# Nanobody variants against a nucleoid-associated protein

The target is a nucleoid-associated protein from the PVC group.

Target sequence: MANMLEQVKQAMQMRKEAKRLQAEVEKITFEYTNAGISCVARGDFSILSIKITPEALKEVAAGKPERFETMLHTVVNAALKGVRKQTQEAMSKLMKDSGMAGMFGGLG

Starting nanobody (VHH), numbered sequentially along the chain: QVQLVESGGGLVQAGGSLRLSCAVSGRTFGISNMGWFRQAPGKEREFVATILVRSGTTLYADSVKGRFTISRDTAKNMVFLQMNSLKIEDTALYYCAVGVGSDISRLLDADGYDYWGQGTQVTVSS

The two are predicted to dock like this:
Amino acid sequence: MANMLEQVKQAMQMRKEAKRLQAEVEKITFEYTNAGISCVARGDFSILSIKITPEALKEVAAGKPERFETMLHTVVNAALKGVRKQTQEAMSKLMKDSGMAGMFGGLG
Amino acid sequence: QVQLVESGGGLVQAGGSLRLSCAVSGRTFGISNMGWFRQAPGKEREFVATILVRSGTTLYADSVKGRFTISRDTAKNMVFLQMNSLKIEDTALYYCAVGVGSDISRLLDADGYDYWGQGTQVTVSS
Repeated sequence: MANMLEQVKQAMQMRKEAKRLQAEVEKITFEYTNAGISCVARGDFSILSIKITPEALKEVAAGKPERFETMLHTVVNAALKGVRKQTQEAMSKLMKDSGMAGMFGGLG
Repeated sequence: QVQLVESGGGLVQAGGSLRLSCAVSGRTFGISNMGWFRQAPGKEREFVATILVRSGTTLYADSVKGRFTISRDTAKNMVFLQMNSLKIEDTALYYCAVGVGSDISRLLDADGYDYWGQGTQVTVSS
């Protein structure tokens, strides 16, 4: 029979490490701005902010939303792409610094 | 070199309001993000709010969202924190901070900020 206490201790340690990694990911942000549209993404791929200048909305106000919709789509995707790159770099550094490179199953 | 001086702290009753000010002086060219952090006794310094200089984008910690508002006066190189509906848990030493350059990848973390003020105390009583 496996040691129940040791299995519980190992599960608790993995949960603690997962919370630590989530906290590091939530510190990562990336901002992209173009054409009067700004987007900030976080390392967990949530969008923290979208800000739009009055200038960017002029064609929308005139009933022509197509360019704005294209630029919004582009800006959001660029912010997500940027944060993905920074999250990947941060996770690689954490694995390297911790010596966890050979233990990929727990860190991804 | 950039210098930061906070003001506006003090003692206030729960449910009340305070407005913190941060005067930014020195070589202010290249400032990209301006923010507020706080540190309560026995706790780590935590992010409160930030504003991006070029876009005007504002970000808030979940614990203060809807109650605190960050703003800036570009003509006077000042940043402000309007704190409404104050709670006892908001008691802390509040720091103004700025980041320079184009690397704004850690806006919610102290590592994203290069210059810091000495702090102003906010104490919320019941």

All structures and binding outcomes described here are computed predictions, not experimental measurements.

## 1. p.Val100Arg

The p.Val100Arg variant is predicted to bind about as well as the starting design, which remains the incumbent. Neither valine nor arginine makes a persistent target contact from this CDR3 position, which probably explains why the added size and charge matter little.

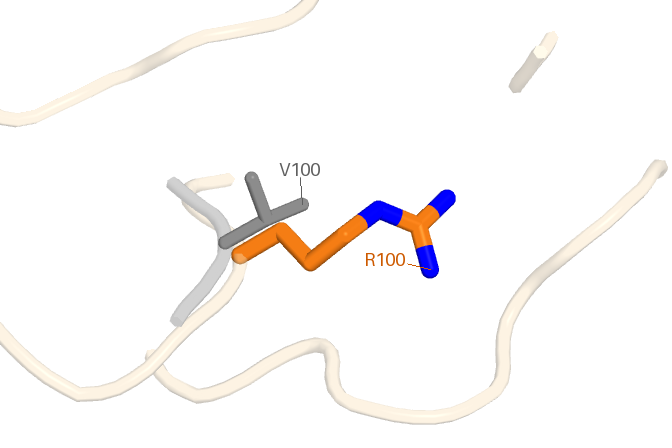
Binder mutation p.Val100Arg, with the old side chain gray and the new one orange; target residues, blue in close-ups, are too distant to appear. In every panel, a dashed line is a polar contact in that particular model; the text goes by what most predictions agree on, which may be fewer bonds.

## 2. p.Leu52Arg

For p.Leu52Arg in CDR2, predicted binding deteriorates sharply, and the incumbent stays. Binder Leu52 rests against Glu31, on a target strand. Arginine could in principle pair with that carboxylate, but the variant cannot be placed reliably on the target, so no contacts are available to explain the loss.

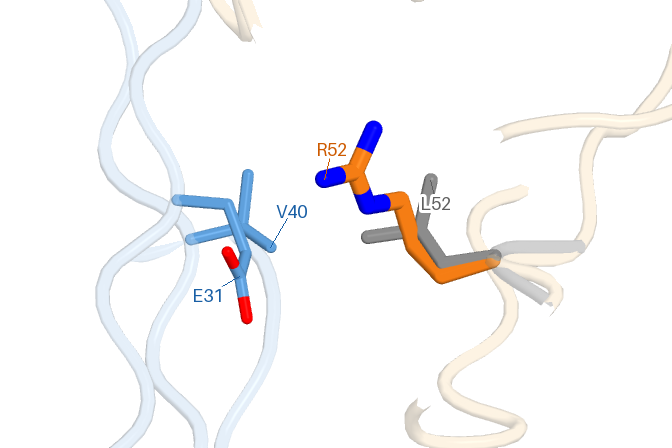
Binder mutation p.Leu52Arg, overlaid on the incumbent's pose, with target Glu31 and Val40.

## 3. p.Ile104Gly

According to the prediction, p.Ile104Gly in CDR3 makes the binder better at holding the target, and the variant becomes the incumbent. Binder Ile104 lies against target Glu31, whereas Gly104 uses its backbone to hydrogen-bond with target Thr29 and the backbone of Phe30.

Elsewhere, binder Asp103 gains packing against target Phe30 and a main-chain hydrogen bond with Glu31, and binder Ser55 also bonds to Glu31. Removing the branched side chain plausibly lets the loop settle along the target strand, backbone to backbone.

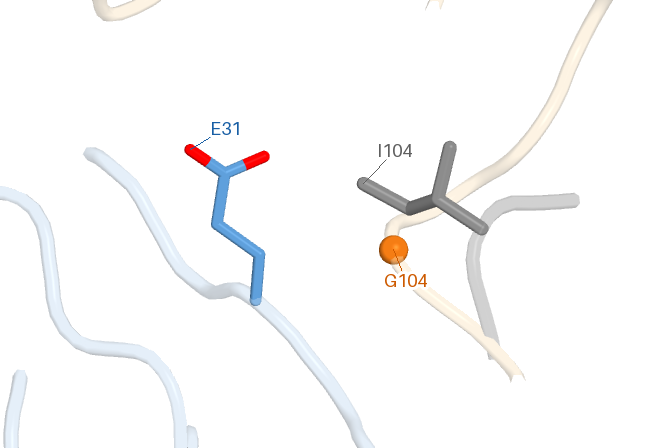
Binder mutation p.Ile104Gly beside target Glu31.

## 4. p.Leu52Arg

Introduced now alongside Gly104, p.Leu52Arg strengthens the modelled interaction and is carried forward. Binder Arg52 keeps leucine's contact with target Glu31 and adds a salt bridge to it, while binder Thr57 gains a hydrogen bond to the same glutamate.

This variant differs from variant 2 only at position 104, so the benefit of arginine depends on that residue. A likely reason is that Ile104, which also contacts target Glu31, leaves too little room for the charge pair.

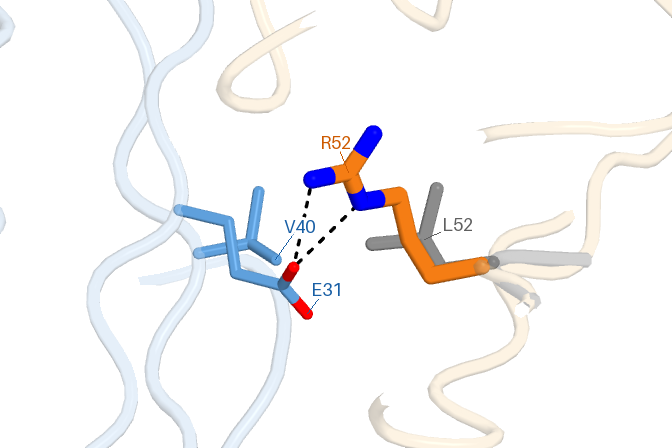
Binder mutation p.Leu52Arg with target Glu31 and Val40.

## 5. p.Ser55His

The CDR2 mutation p.Ser55His greatly weakens predicted affinity and is discarded. Binder Ser55 hydrogen-bonds to target Glu31. Histidine instead contacts and hydrogen-bonds to target Thr33, and makes a backbone hydrogen bond to Lys51. These contacts apparently do not compensate for replacing a small hydroxyl beside the glutamate with a bulky ring.

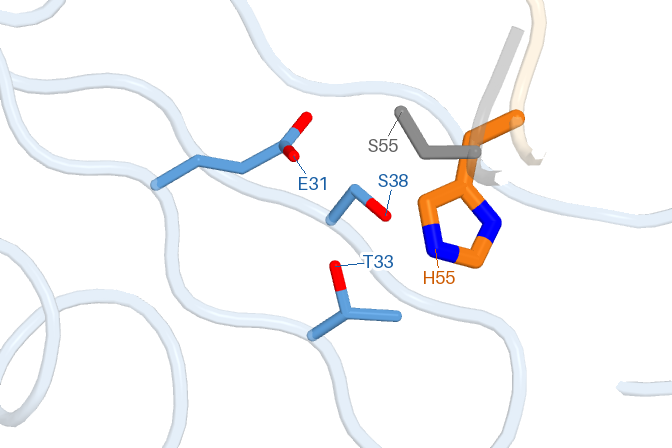
Binder mutation p.Ser55His near target Glu31, Thr33 and Ser38.

## 6. p.Arg52Lys

With p.Arg52Lys in place, the binder is expected to fall far short of the incumbent, so Arg52 stays. Lysine preserves both the packing and the salt bridge with target Glu31, and the contacts therefore do not explain the drop. Arginine's flat guanidinium group may offer a hydrogen-bonding geometry that lysine's amine cannot reproduce.

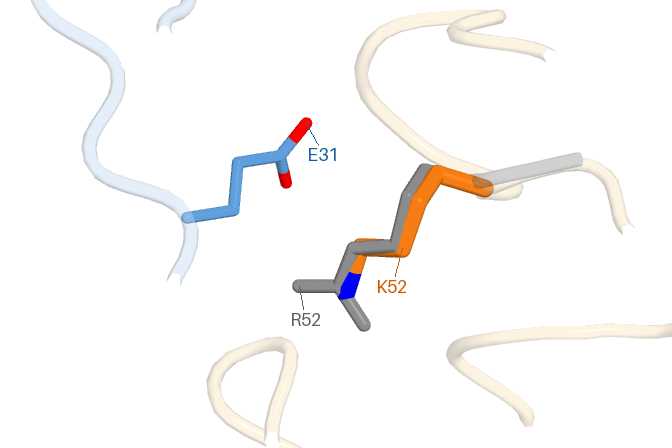
Binder mutation p.Arg52Lys beside target Glu31.

## 7. p.Gly104Ala

The p.Gly104Ala variant is predicted to bind far worse than the incumbent and is dropped. Binder Gly104 makes backbone hydrogen bonds with target Thr29 and Phe30, but with alanine no dependable binding arrangement emerges. Since glycine also outperforms isoleucine, the position may lack room for a side chain or need a backbone conformation that favors glycine.

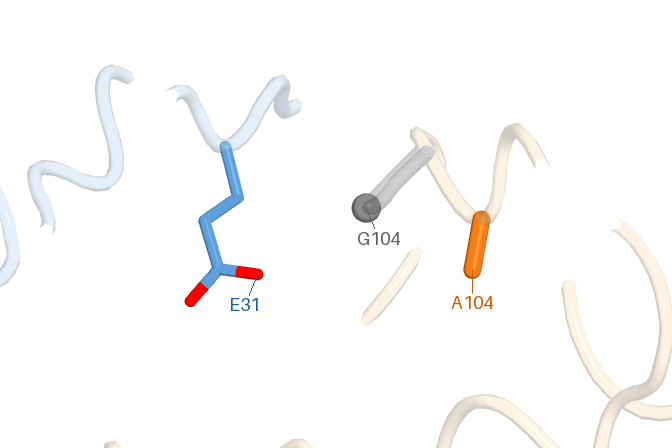
Binder mutation p.Gly104Ala, overlaid on the incumbent's pose, with target Glu31.

## 8. p.Ser55Ala

For p.Ser55Ala, computed binding deteriorates, and serine is retained. Removing the hydroxyl eliminates the hydrogen bond to target Glu31, and binder Ala55 shows a backbone bond to target Lys51 instead. Alanine adds no bulk, which suggests that the hydroxyl itself contributes and small size alone is insufficient.

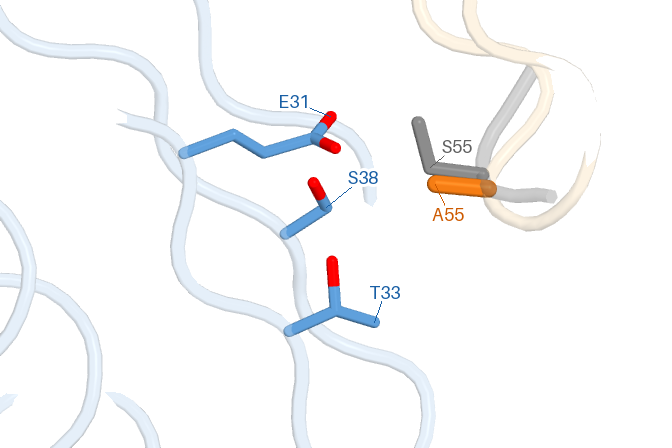
Binder mutation p.Ser55Ala with target Glu31, Thr33 and Ser38.

## 9. p.Leu108Trp

According to the prediction, p.Leu108Trp in CDR3 makes the binder much worse at holding the target, and the incumbent stands. Binder Leu108 sits against target Thr29. The tryptophan variant has no trustworthy placement, so its contacts are unknown, although the indole may be too large for the space that leucine occupies.

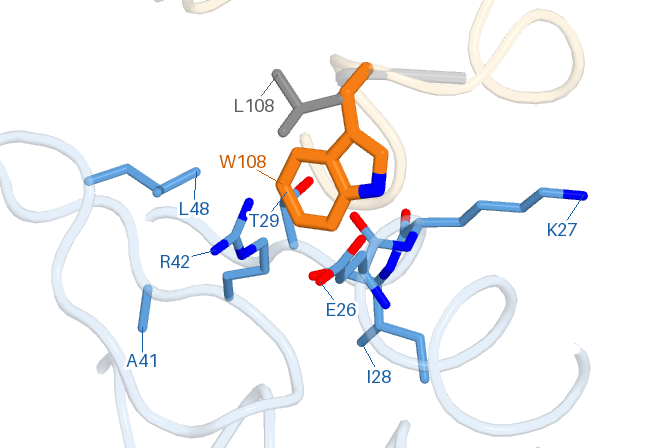
Binder mutation p.Leu108Trp, overlaid on the incumbent's pose, among target residues including Lys27, Thr29, Arg42 and Leu48.

## 10. p.Leu108Val

The p.Leu108Val mutation weakens the modelled interaction and is not kept. Binder Val108 still meets target Thr29 and also touches Lys27, so no lost partner accounts for the result. With both a larger and a smaller residue faring worse, leucine's length and shape seem the best fit of those tested.

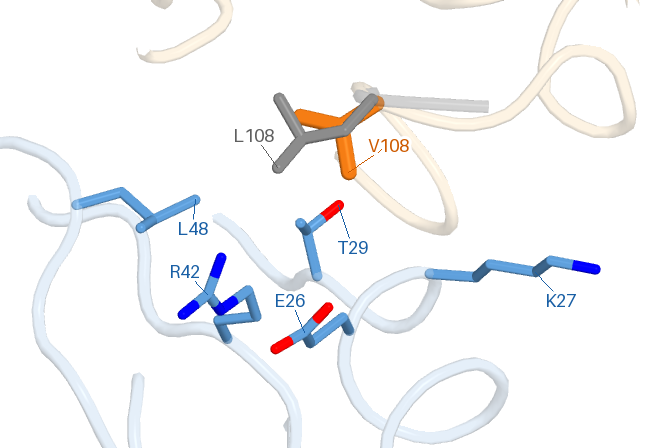
Binder mutation p.Leu108Val with target Glu26, Lys27, Thr29, Arg42 and Leu48.

## 11. p.Ser55Thr

Predicted affinity falls with p.Ser55Thr, leaving the incumbent unchanged. Threonine keeps the hydrogen bond to target Glu31 and adds packing against Thr33 and Ser38, but binder Thr57 loses its own bond to Glu31. The extra methyl group may disturb the local fit of CDR2. Together with histidine and alanine, this points to a preference for a hydroxyl with minimal bulk.

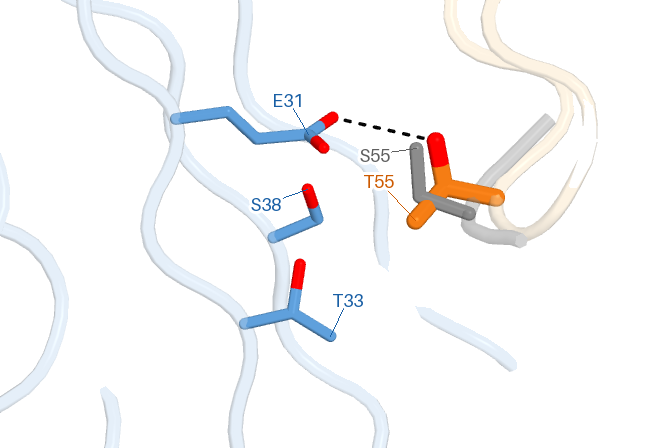
Binder mutation p.Ser55Thr near target Glu31, Thr33 and Ser38.

## 12. p.Asp103Glu

With p.Asp103Glu in CDR3, the binder is expected to roughly match the incumbent, which stays. Like aspartate, glutamate lies against target Phe30 and pairs with the backbone of Glu31. The longer side chain adds a hydrogen bond to Gln86 on a target helix, while binder Gly104 loses its main-chain bond with target Phe30. The gain and loss may offset each other.

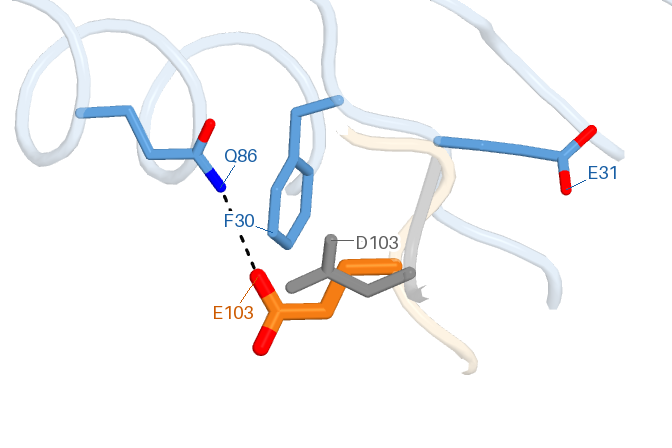
Binder mutation p.Asp103Glu with target Phe30, Glu31 and Gln86.

## 13. p.Asp103Leu

The p.Asp103Leu variant is predicted to bind about as well as the incumbent and is not adopted. Leucine preserves the packing against target Phe30 and the main-chain bond with Glu31. Neither contact requires a negative charge, which probably explains why a hydrophobic residue of similar size serves equally well.

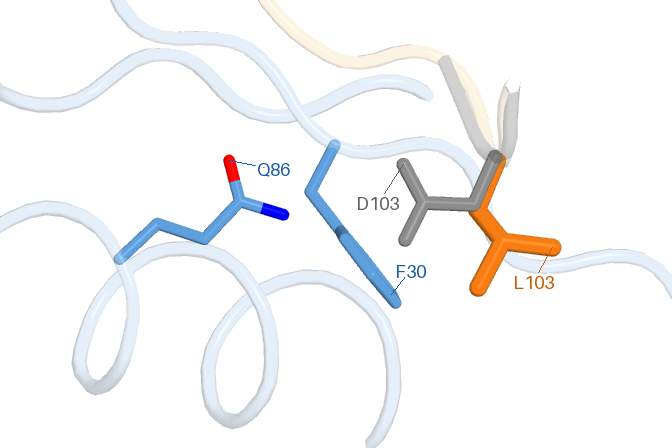
Binder mutation p.Asp103Leu beside target Phe30 and Gln86.

## 14. p.Asp109Gln

For p.Asp109Gln in CDR3, computed binding deteriorates severely, and aspartate stays. Both residues contact target Lys27, but glutamine lacks a charge to complement the lysine.

The surrounding contacts also change. Binder Asp103 loses its main-chain bond with target Glu31, and binder Arg106 loses its backbone bond to target Thr29. Binder Ser105 exchanges a hydrogen bond to target Gln86 for a main-chain bond with Thr29. Aspartate may thus help position the loop as well as attract the lysine.

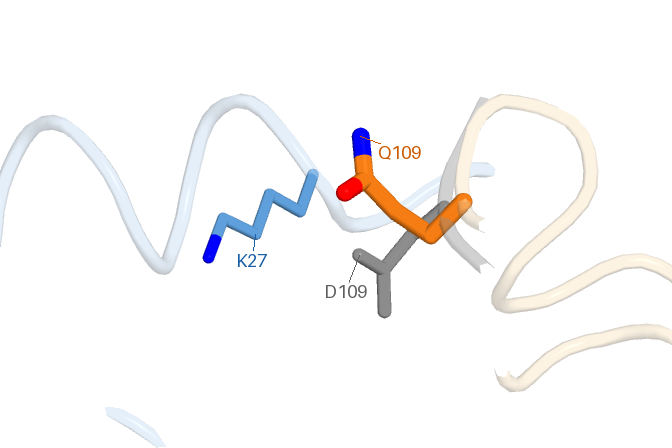
Binder mutation p.Asp109Gln beside target Lys27.

## 15. p.Gly56Asn

According to the prediction, p.Gly56Asn in CDR2 makes the binder neither appreciably better nor worse at holding the target, so glycine remains. Both residues only graze target Lys51. The added amide seems to be accommodated at the margin of the interface without finding a useful partner.

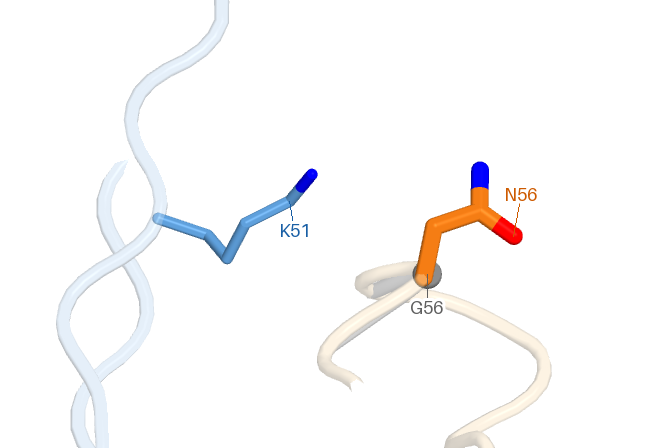
Binder mutation p.Gly56Asn near target Lys51.

## 16. p.Arg106Lys

The CDR3 mutation p.Arg106Lys greatly weakens the modelled interaction and is rejected. Binder Arg106 forms a salt bridge with Glu24 and leans against Lys27, both on a target helix, and makes a backbone hydrogen bond to target Thr29. Lysine retains only the backbone bond.

Binder Asp103 also loses its contacts with target Phe30 and Glu31, and binder Ser105 its bond to target Gln86. Arginine's longer reach and guanidinium group may anchor the loop in a way that positive charge alone does not.

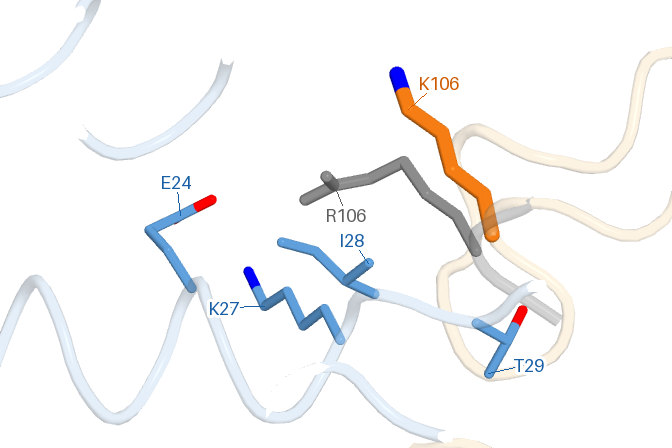
Binder mutation p.Arg106Lys with target Glu24, Lys27, Ile28 and Thr29.

## 17. p.Thr57Ile

Predicted affinity improves with p.Thr57Ile in CDR2, and this variant becomes the incumbent. Threonine's hydrogen bond to target Glu31 gives way to isoleucine's packing against the target strand residues Ser38, Cys39, Val40, Ser49 and Lys51. Binder Gly56 gains a backbone bond to target Lys51, and binder Leu107 now touches target Val40.

Covering this surface with a nonpolar side chain appears to outweigh the lost bond, perhaps because binder Arg52 and Ser55 still engage the glutamate.

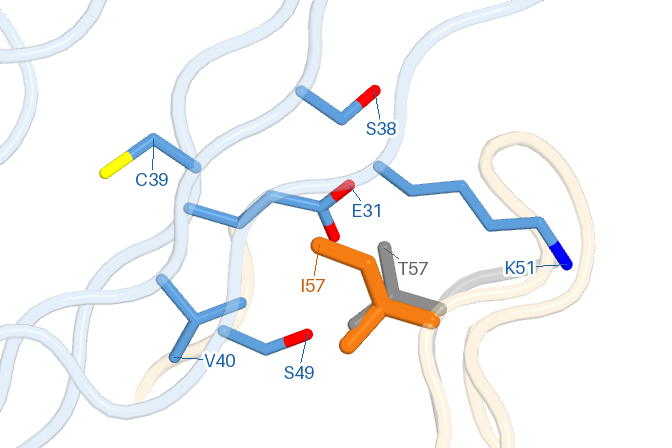
Binder mutation p.Thr57Ile among target Glu31, Ser38, Cys39, Val40, Ser49 and Lys51.

## 18. p.Asp103Ser

With p.Asp103Ser in place, the binder is expected to perform much like the incumbent, which is retained. Serine keeps the contact with target Phe30 and the main-chain bond with Glu31. Binder Gly104 loses its bond with the target Phe30 backbone, and binder Leu107 its contact with target Val40, without evident cost. The tolerance at position 103 suggests that it acts largely through its backbone.

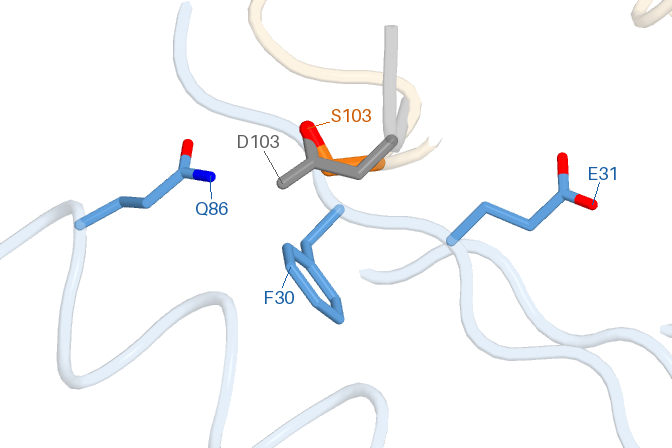
Binder mutation p.Asp103Ser with target Phe30, Glu31 and Gln86.

## Final design and target preferences

The best design carries p.Leu52Arg, p.Thr57Ile and p.Ile104Gly. It is predicted to bind far better than the starting nanobody, with moderate confidence in the modelled interface.

Final sequence: QVQLVESGGGLVQAGGSLRLSCAVSGRTFGISNMGWFRQAPGKEREFVATIRVRSGITLYADSVKGRFTISRDTAKNMVFLQMNSLKIEDTALYYCAVGVGSDGSRLLDADGYDYWGQGTQVTVSS

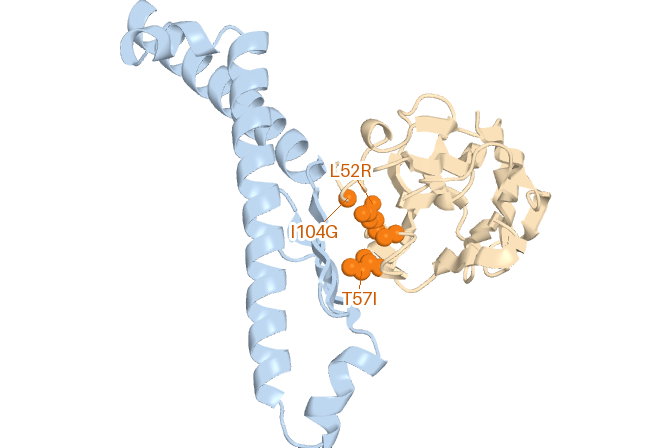
The final complex, with the target pale blue, the binder pale orange and the side chains that differ from the start as orange spheres.

The predictions favor a CDR3 whose backbone hydrogen-bonds along the target strand from Thr29 to Glu31, with glycine at binder position 104. Around it, they favor binder Arg106 paired with target Glu24, a medium-sized Leu108 against target Thr29, and an acidic Asp109 beside target Lys27.

In CDR2, they favor Arg52 and the small hydroxyl of Ser55 at target Glu31, with the arginine helping only in the Gly104 background. A hydrophobic Ile57 suits the surface around target Val40. Binder Leu59, Ser105 and Leu107 also make contacts but are untested, while positions 56, 100 and 103 accept the substitutions tried without predicted gain.

The changes to avoid, according to the predictions, are a side chain at binder position 104, lysine in place of Arg52 or Arg106, extra bulk or a missing hydroxyl at 55, tryptophan or valine at 108, and glutamine at 109.